# Reading the interface between a minibinder and a response regulator

The target is a response regulator transcription factor from Alphaproteobacteria, possibly a single domain of it. The binder is an 88-residue minibinder. All structures here are computed, so every effect on binding is a prediction rather than a measurement.

Target sequence: MSVEQKTRVLVIDDDPLILELVSTLLGTLECTVVGSALNGAEGLVLFTEERPDLVLLDFMMPGLSGLETLKKMLEIEPKATVVMLTAVENSAVSDDCILAGAQDFIRKDLPPNDLARRLSDLVNKIRIA

Starting design: QFFFSKEFLVRLLKQLYERFQKQLEKVEKKAEKEGEKEEERKEEEEELLDKFIRIVRLLLRWFGVDGGEEEEEEEEIIEYMREFVKRQ

Modelled complex:
Amino acid sequence: MSVEQKTRVLVIDDDPLILELVSTLLGTLECTVVGSALNGAEGLVLFTEERPDLVLLDFMMPGLSGLETLKKMLEIEPKATVVMLTAVENSAVSDDCILAGAQDFIRKDLPPNDLARRLSDLVNKIRIA
Amino acid sequence: QFFFSKEFLVRLLKQLYERFQKQLEKVEKKAEKEGEKEEERKEEEEELLDKFIRIVRLLLRWFGVDGGEEEEEEEEIIEYMREFVKRQ
Repeated sequence: MSVEQKTRVLVIDDDPLILELVSTLLGTLECTVVGSALNGAEGLVLFTEERPDLVLLDFMMPGLSGLETLKKMLEIEPKATVVMLTAVENSAVSDDCILAGAQDFIRKDLPPNDLARRLSDLVNKIRIA
Repeated sequence: QFFFSKEFLVRLLKQLYERFQKQLEKVEKKAEKEGEKEEERKEEEEELLDKFIRIVRLLLRWFGVDGGEEEEEEEEIIEYMREFVKRQ
């Protein structure tokens, strides 16, 4: 039996409903939510304190944007795995995030079953890698 | 299979309830530590309850519980959460 280490996940989203939904879905998976934040600045503090394996980062946030938060995280840790959360999917948004260094993106307006499947695939992918 | 069963919905609701309880406890501990008035604490608790009820309805709607025979189950869950807040 291999040693099981739960993926440590940080969730950052200014919508408290999304933050709770995503955290609840993650609670059913082989991972640990090590922190959650309602803005990019708080998210950056938790990022440095908790050193998560995975960051789920809202793209559309007032103040410090998701894209700027992503860039700051990668300045701190260039190998960080950051996956963007978006309510809207278009090629311009996804291209900007990938060019800035995001690993992937997930639509947060998916039905909960589909969102849970996407999160499960992501968590498992990180554990295997 | 794992994500498409009533068993999965039950697990999600249990996780949601645990998170609700933890956040409610934080509201009460904050009120005790900072000496908040009862009215302010009640408002924070109501906002928290509203947030979690909206998520319950979202989950139940996506699992096909809305608008049918399972609507009674939704209201029971919501009423249970409301009663828990009142007892705090």

The binder's first helix lies along the target's helical stretch from E20 to T28. Its second helix covers target P16, L17 and E20 and reaches P111 and P112. Near the binder's N-terminus, F3 and F4 rest against the target helix that carries N113, A116 and R117.

Each candidate is made from the current lead, the best design so far, and compared with it. Mutations always name binder residues.

## 1. F4Y, R11S and F52W

Binder F4 touches target N113, R11 hydrogen-bonds to the backbone of target T28, and F52 meets target E20. Should I expect F4Y, R11S and F52W to leave binding intact, or change it?

Prediction: Change it, for the worse. The candidate has no reliable modeled pose. Serine may be too short to reach T28, but either enlarged ring could also be responsible.

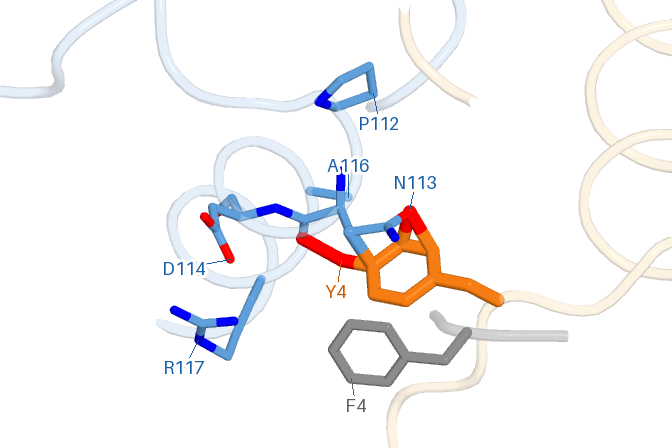
F4Y near target P112, N113 and A116, with the old side chain gray, the new one orange and target residues blue. These views use one predicted model apiece and draw its polar contacts as dashes; only those that persist from model to model count as bonds in the text.

## 2. Q15E

In helix 1, Q15 lies against target G27. Does Q15E give better predicted affinity than the current lead has?

Prediction: Yes, much better. E15 touches target T24 and T28 as well as G27, although binder F8 loses T28. These target residues are uncharged, so the benefit may come from a closer fit, perhaps steadied by binder R11 and R19, each a helical turn away. This candidate becomes the lead.

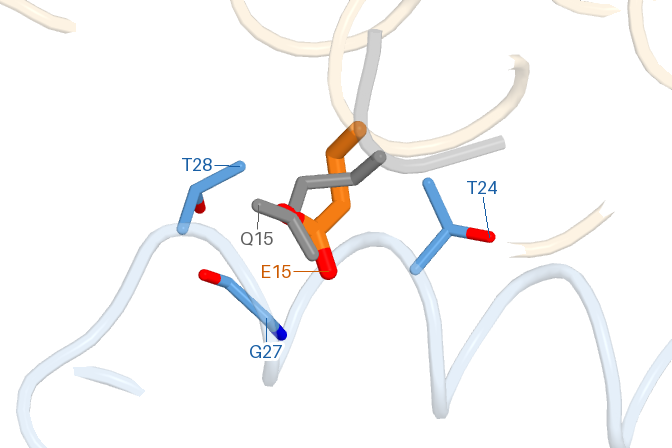
Q15E with target T24, G27 and T28.

## 3. R11K, K51L and I55L

R11 bonds to target T28. In helix 2, K51 touches target P16 and L17 and forms a salt bridge with E20, while I55 meets L17 and E20. Gain, loss or no change from R11K, K51L and I55L?

Prediction: Gain. K11 keeps the backbone hydrogen bond, L51 keeps its neighbors without the salt bridge, and L55 also reaches target L21. Binder F8 regains T28 and L58 picks up P112, while L16 loosens from T24. Leucines plausibly suit this nonpolar patch, though no mutation is tested alone. All three carry forward.

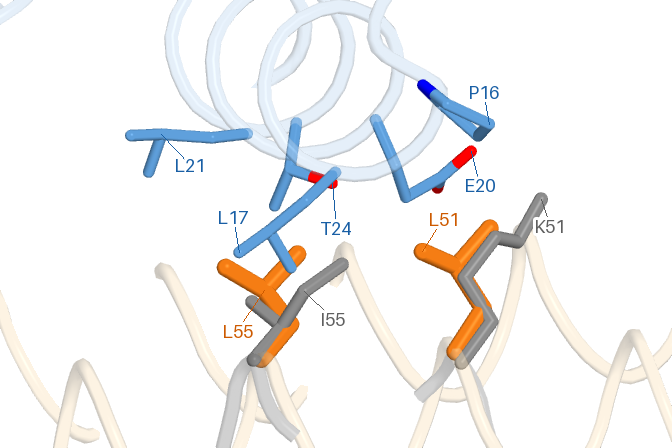
K51L and I55L with target P16, L17, E20 and L21.

## 4. L12M

Binder L12 nestles against target T24, L25 and T28. Should I expect L12M to preserve binding, or change it?

Prediction: Change it, for the worse. M12 touches the same residues, but binder L58 and L59 lose target P112. The longer, unbranched side chain may shift how helix 2 settles.

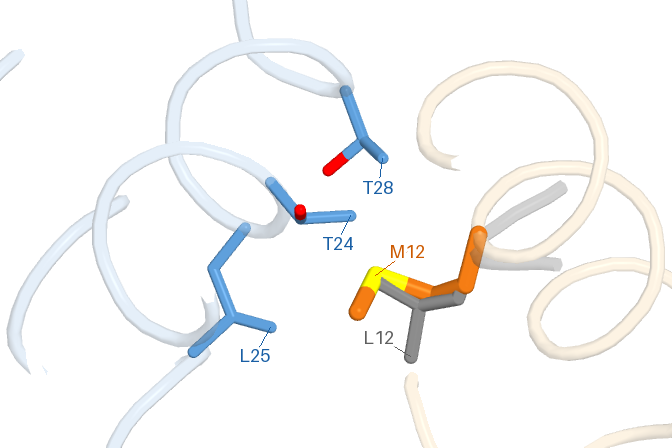
L12M with target T24, L25 and T28.

## 5. Q1N

The binder's first residue only grazes target R117. Does Q1N improve predicted affinity over the current lead?

Prediction: No, affinity is about equal. N1 also grazes R117, and binder L51 slips off target E20. A loose chain end probably contributes little with either amide. The lead stays.

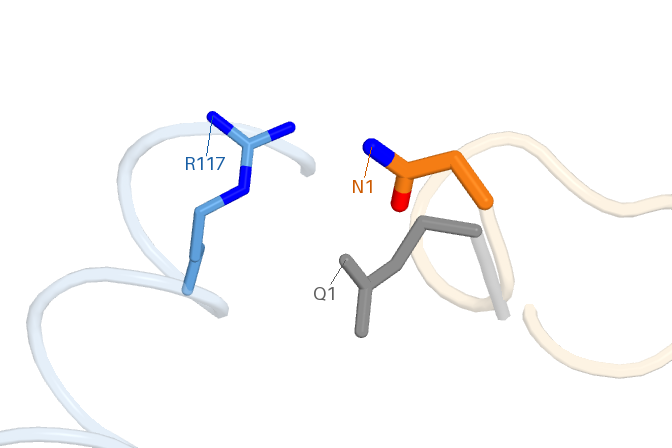
Q1N beside target R117.

## 6. L16Y, R54Q and L55F

Binder L16 brushes target E20 and T24, R54 lies on L17, and L55 covers L17, E20 and L21. Gain, loss or no change from L16Y, R54Q and L55F?

Prediction: A large loss, with no dependable pose. The aromatic rings may crowd the interface, and removing the arginine may add to the damage.

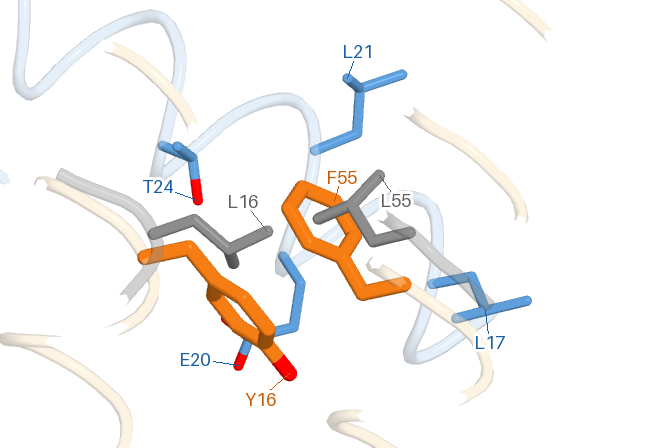
L55F and L16Y with target L17, E20, L21 and T24.

## 7. F3L and F63L

F3 sits among target L29, N113, A116, R117 and S120, while F63 skims N113. Should I expect F3L and F63L to leave binding as it is, or change it?

Prediction: Change it, for the worse. Neither leucine holds a lasting target contact, and binder L58 loses P112. Leucine probably cannot cover the surface that the F3 ring does, although F63L may share the cost.

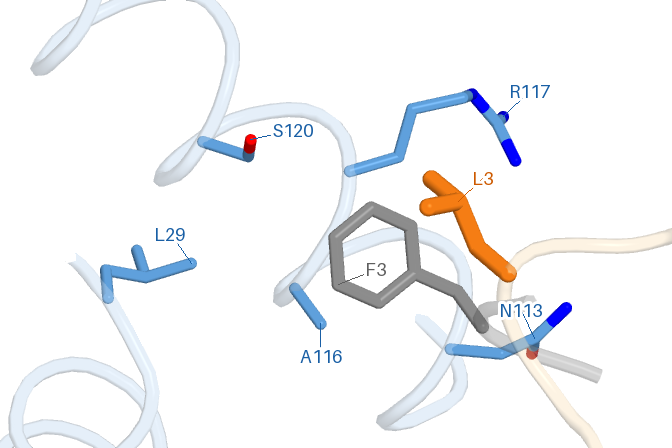
F3L with target L29, N113, A116, R117 and S120.

## 8. F4G, L12I and L60S

F4 touches target N113, L12 meets T24, L25 and T28, and L60 has no regular target contact. Do F4G, L12I and L60S give better predicted affinity than the current lead has?

Prediction: No, about equal. G4 barely reaches N113, I12 keeps only L25, and S60 stays off the target. Binder L51 and L58 lose E20 and P112, respectively. The F4 ring seems dispensable, and position 12 may accept a compact, branched side chain more readily than methionine. The lead is unchanged.

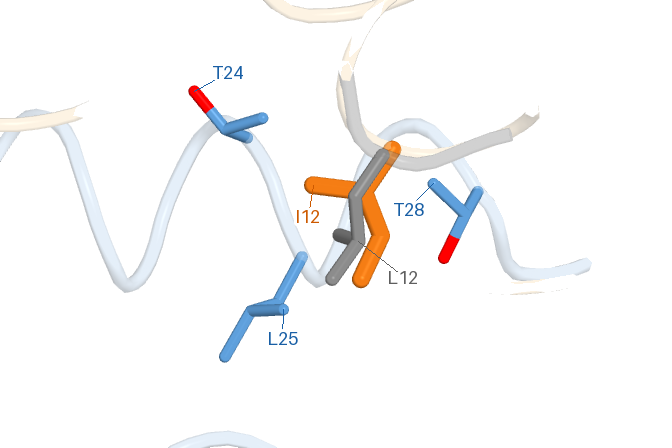
L12I with target T24, L25 and T28.

## 9. F3L, K11H and L59I

F3 occupies its site by target A116, K11 bonds to T28, and L59 rests on P112. Gain, loss or no change from F3L, K11H and L59I?

Prediction: Loss. L3 only brushes N113, H11 touches T28 without the hydrogen bond, and both I59 and binder L58 leave P112. A second setback involving F3L suggests that the ring matters, but every mutation here gives up a contact.

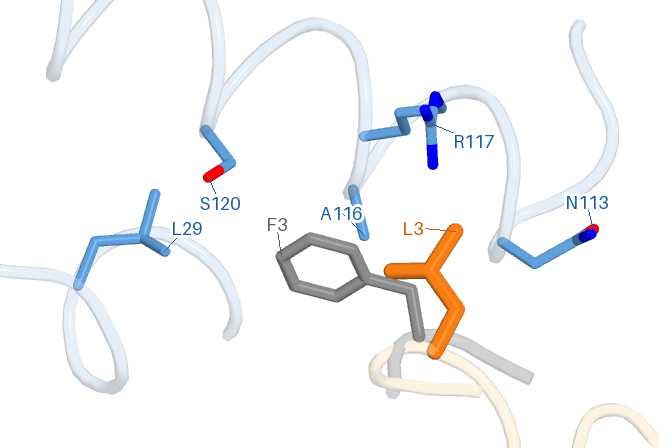
F3L with target L29, N113, A116, R117 and S120.

## 10. L16E, R19M and F63V

Binder R19 forms a salt bridge with target E20 and lies over S23 and T24. L16 skirts E20 and T24, and F63 skirts N113. Should I expect L16E, R19M and F63V to preserve binding, or change it?

Prediction: Change it, much for the worse. No convincing pose emerges. Methionine cannot form the salt bridge, and E16 would put a negative charge near E20, so electrostatics is a plausible cause.

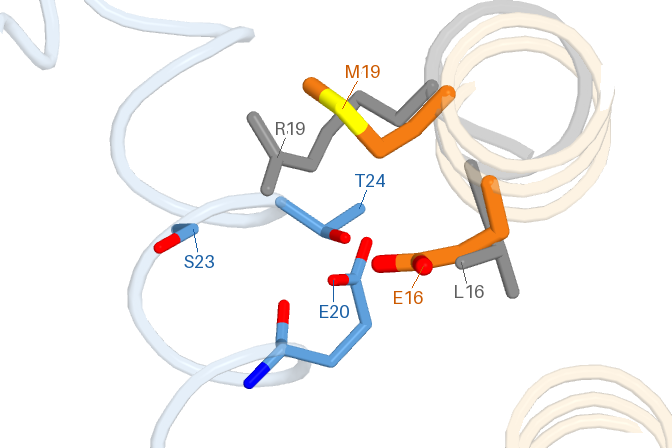
R19M and L16E, overlaid on the earlier design's pose, with target E20, S23 and T24.

## 11. K11R, L16E and L59I

K11 bonds to target T28, L16 sits lightly by E20 and T24, and L59 touches P112. Do K11R, L16E and L59I raise predicted affinity above the current lead's?

Prediction: No, affinity is far poorer, and the pose is uncertain. Arginine served at position 11 in earlier leads, so suspicion falls on the others. Both tyrosine and glutamate at 16 accompany large losses, hinting that this leucine helps despite its light contact.

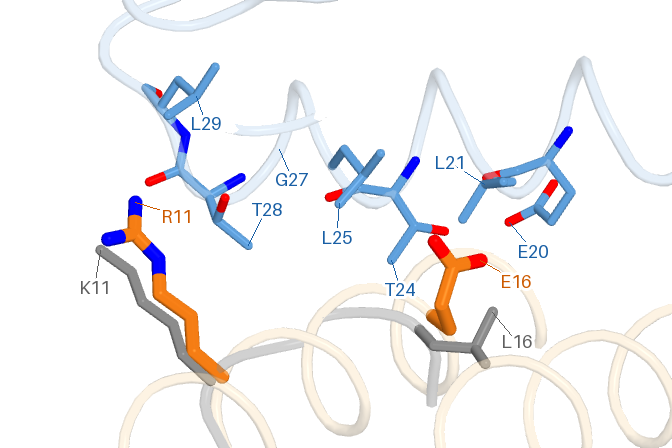
L16E and K11R, overlaid on the earlier design's pose, with target E20, T24 and T28.

## 12. K26Q and W62A

K26 in helix 1 makes no steady target contact, while W62 in helix 2 lies on target P111 and P112. Gain, loss or no change from K26Q and W62A?

Prediction: Gain. A62 retains P112, Q26 stays off the target, and binder F63 now settles against N113. Removing the bulky tryptophan may let this end of helix 2 fit better, though K26Q could contribute. Both join the lead.

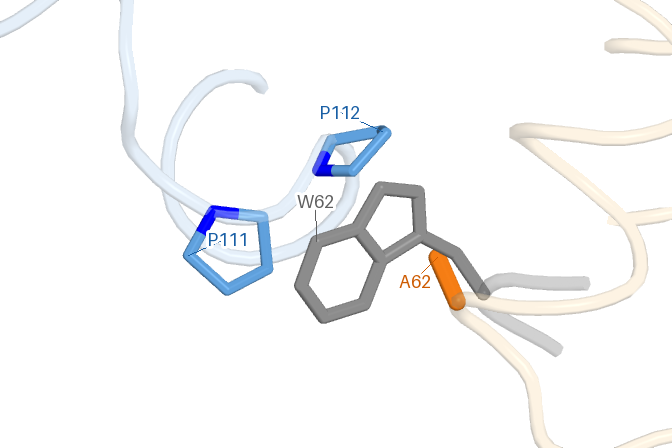
W62A with target P111 and P112.

## 13. K11R, R19K and R54F

K11 bonds to target T28, R19 pairs with E20, and R54 touches L17. Should I expect K11R, R19K and R54F to leave binding intact, or change it?

Prediction: Change it, much for the worse, with no trustworthy pose. Lysine keeps the charge at 19 but lacks arginine's reach and broad hydrogen-bonding group. That difference, or the loss of R54, could explain the result.

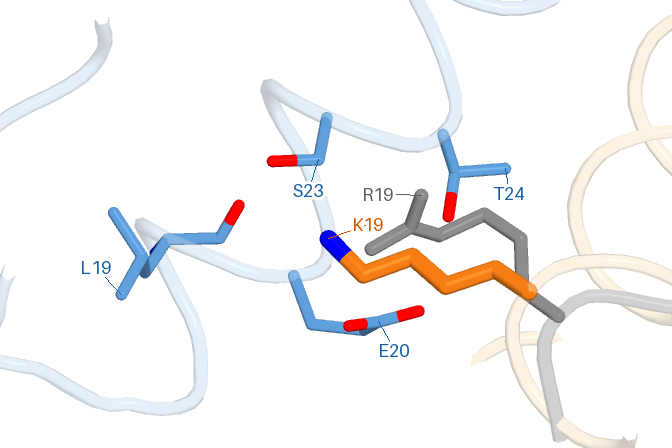
R19K, overlaid on the earlier design's pose, with target E20, S23 and T24.

## 14. Q23L

Binder Q23 hydrogen-bonds to target E20. Does Q23L give better predicted affinity than the current lead has?

Prediction: No, about equal. L23 barely meets E20, while binder L58 gains target L21. The hydrogen bond appears dispensable, or the new contact offsets it. The lead keeps Q23.

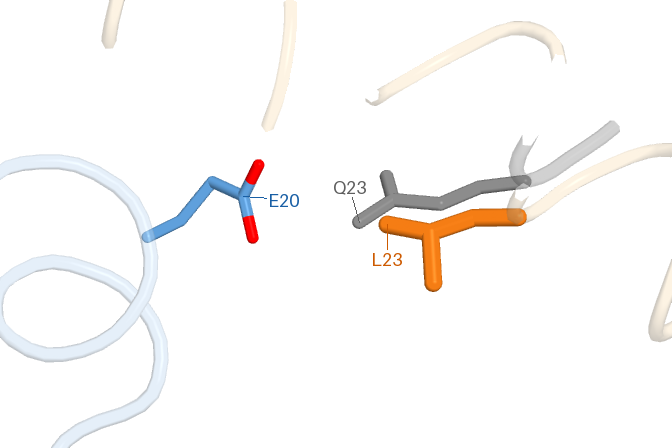
Q23L beside target E20.

## 15. Q23N and R54Q

Q23 bonds to target E20, and R54 lies against target L17. Gain, loss or no change from Q23N and R54Q?

Prediction: A large loss. Both new side chains only graze their former partners. Since Q23L gives up the same hydrogen bond at little cost, R54Q is the likelier cause. Arginine's length or charge may help near this acidic part of the target.

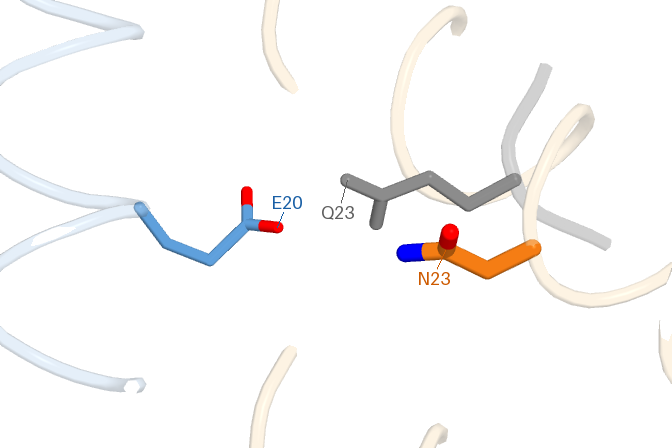
Q23N beside target E20.

## 16. E28I, E71K and E73L

Binder E28 in helix 1 and E71 and E73 in helix 3 have no stable target contacts. Should I expect E28I, E71K and E73L to leave binding as it is, or change it?

Prediction: Change it, for the better. The new residues also stay off the target. Binder F52 picks up E20, while L51 loses E20 and L58 loses P112. These shifts do not explain the gain, though less negative charge might suit an acidic target. All three enter the lead.

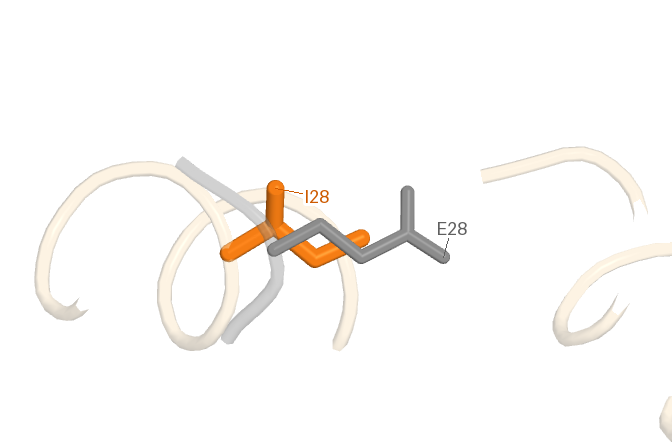
E28I, with no target residue near enough to draw.

## 17. V27A

Binder V27 lies in helix 1, away from the target. Does V27A improve predicted affinity over the current lead?

Prediction: No, about equal. A27 also stays clear, and binder L58 regains target P112. This position probably has little influence on the interface, and the lead stays.

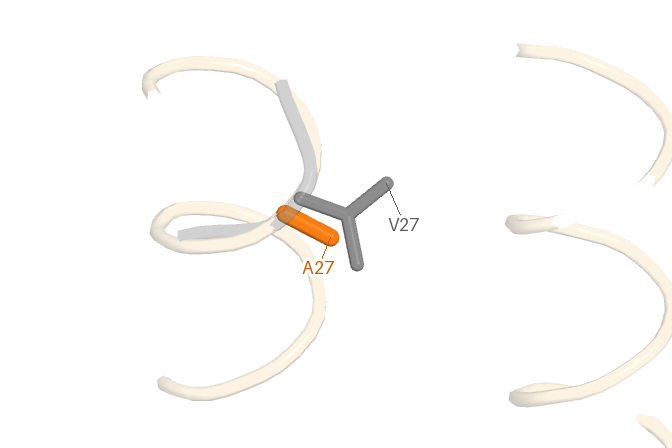
V27A, with no target residue near enough to draw.

## The final design

Candidate 16 is the best overall, with a confidently modeled interface and far better predicted binding than the start. It carries R11K, Q15E, K26Q, E28I, K51L, I55L, W62A, E71K and E73L.

Final sequence: QFFFSKEFLVKLLKELYERFQKQLEQVIKKAEKEGEKEEERKEEEEELLDLFIRLVRLLLRAFGVDGGEEKELEEEIIEYMREFVKRQ

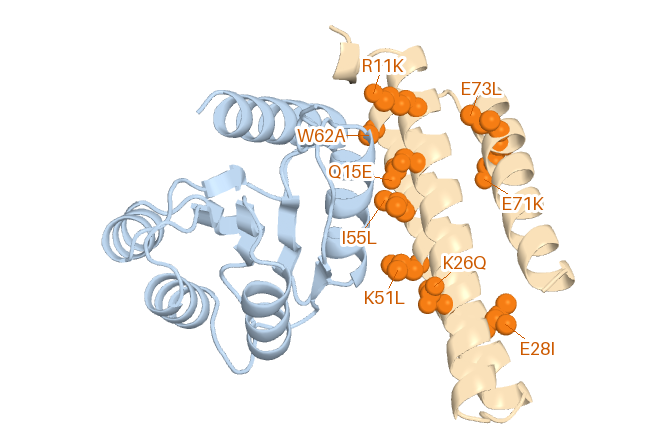
The final complex, with the target pale blue, the binder pale orange and side chains that differ from the start as orange spheres.

## What this target wants

Along helix 1, the predictions favor glutamate at 15 against target T24, G27 and T28, the clearest single improvement. They also favor lysine or arginine at 11 to reach the T28 backbone, a branched nonpolar residue at 12 over target L25, and arginine at 19 to pair with target E20.

Elsewhere, the favored design has phenylalanine at 3 by target L29 and A116, leucines at 51 and 55 over the P16, L17 and L21 patch, and L59 with a small residue at 62 against target P112. Less negative charge away from the interface may help. Most of these preferences come from grouped mutations and remain inferences.

The predictions argue against methionine at 12, leucine at 3, and replacing binder L16, R19 or R54. Every candidate that alters one of those last three fares far worse, although R54 is not among the final design's firm contacts. Binder positions 1, 4, 23, 27 and 60 appear more forgiving, at least in the candidates that match their lead.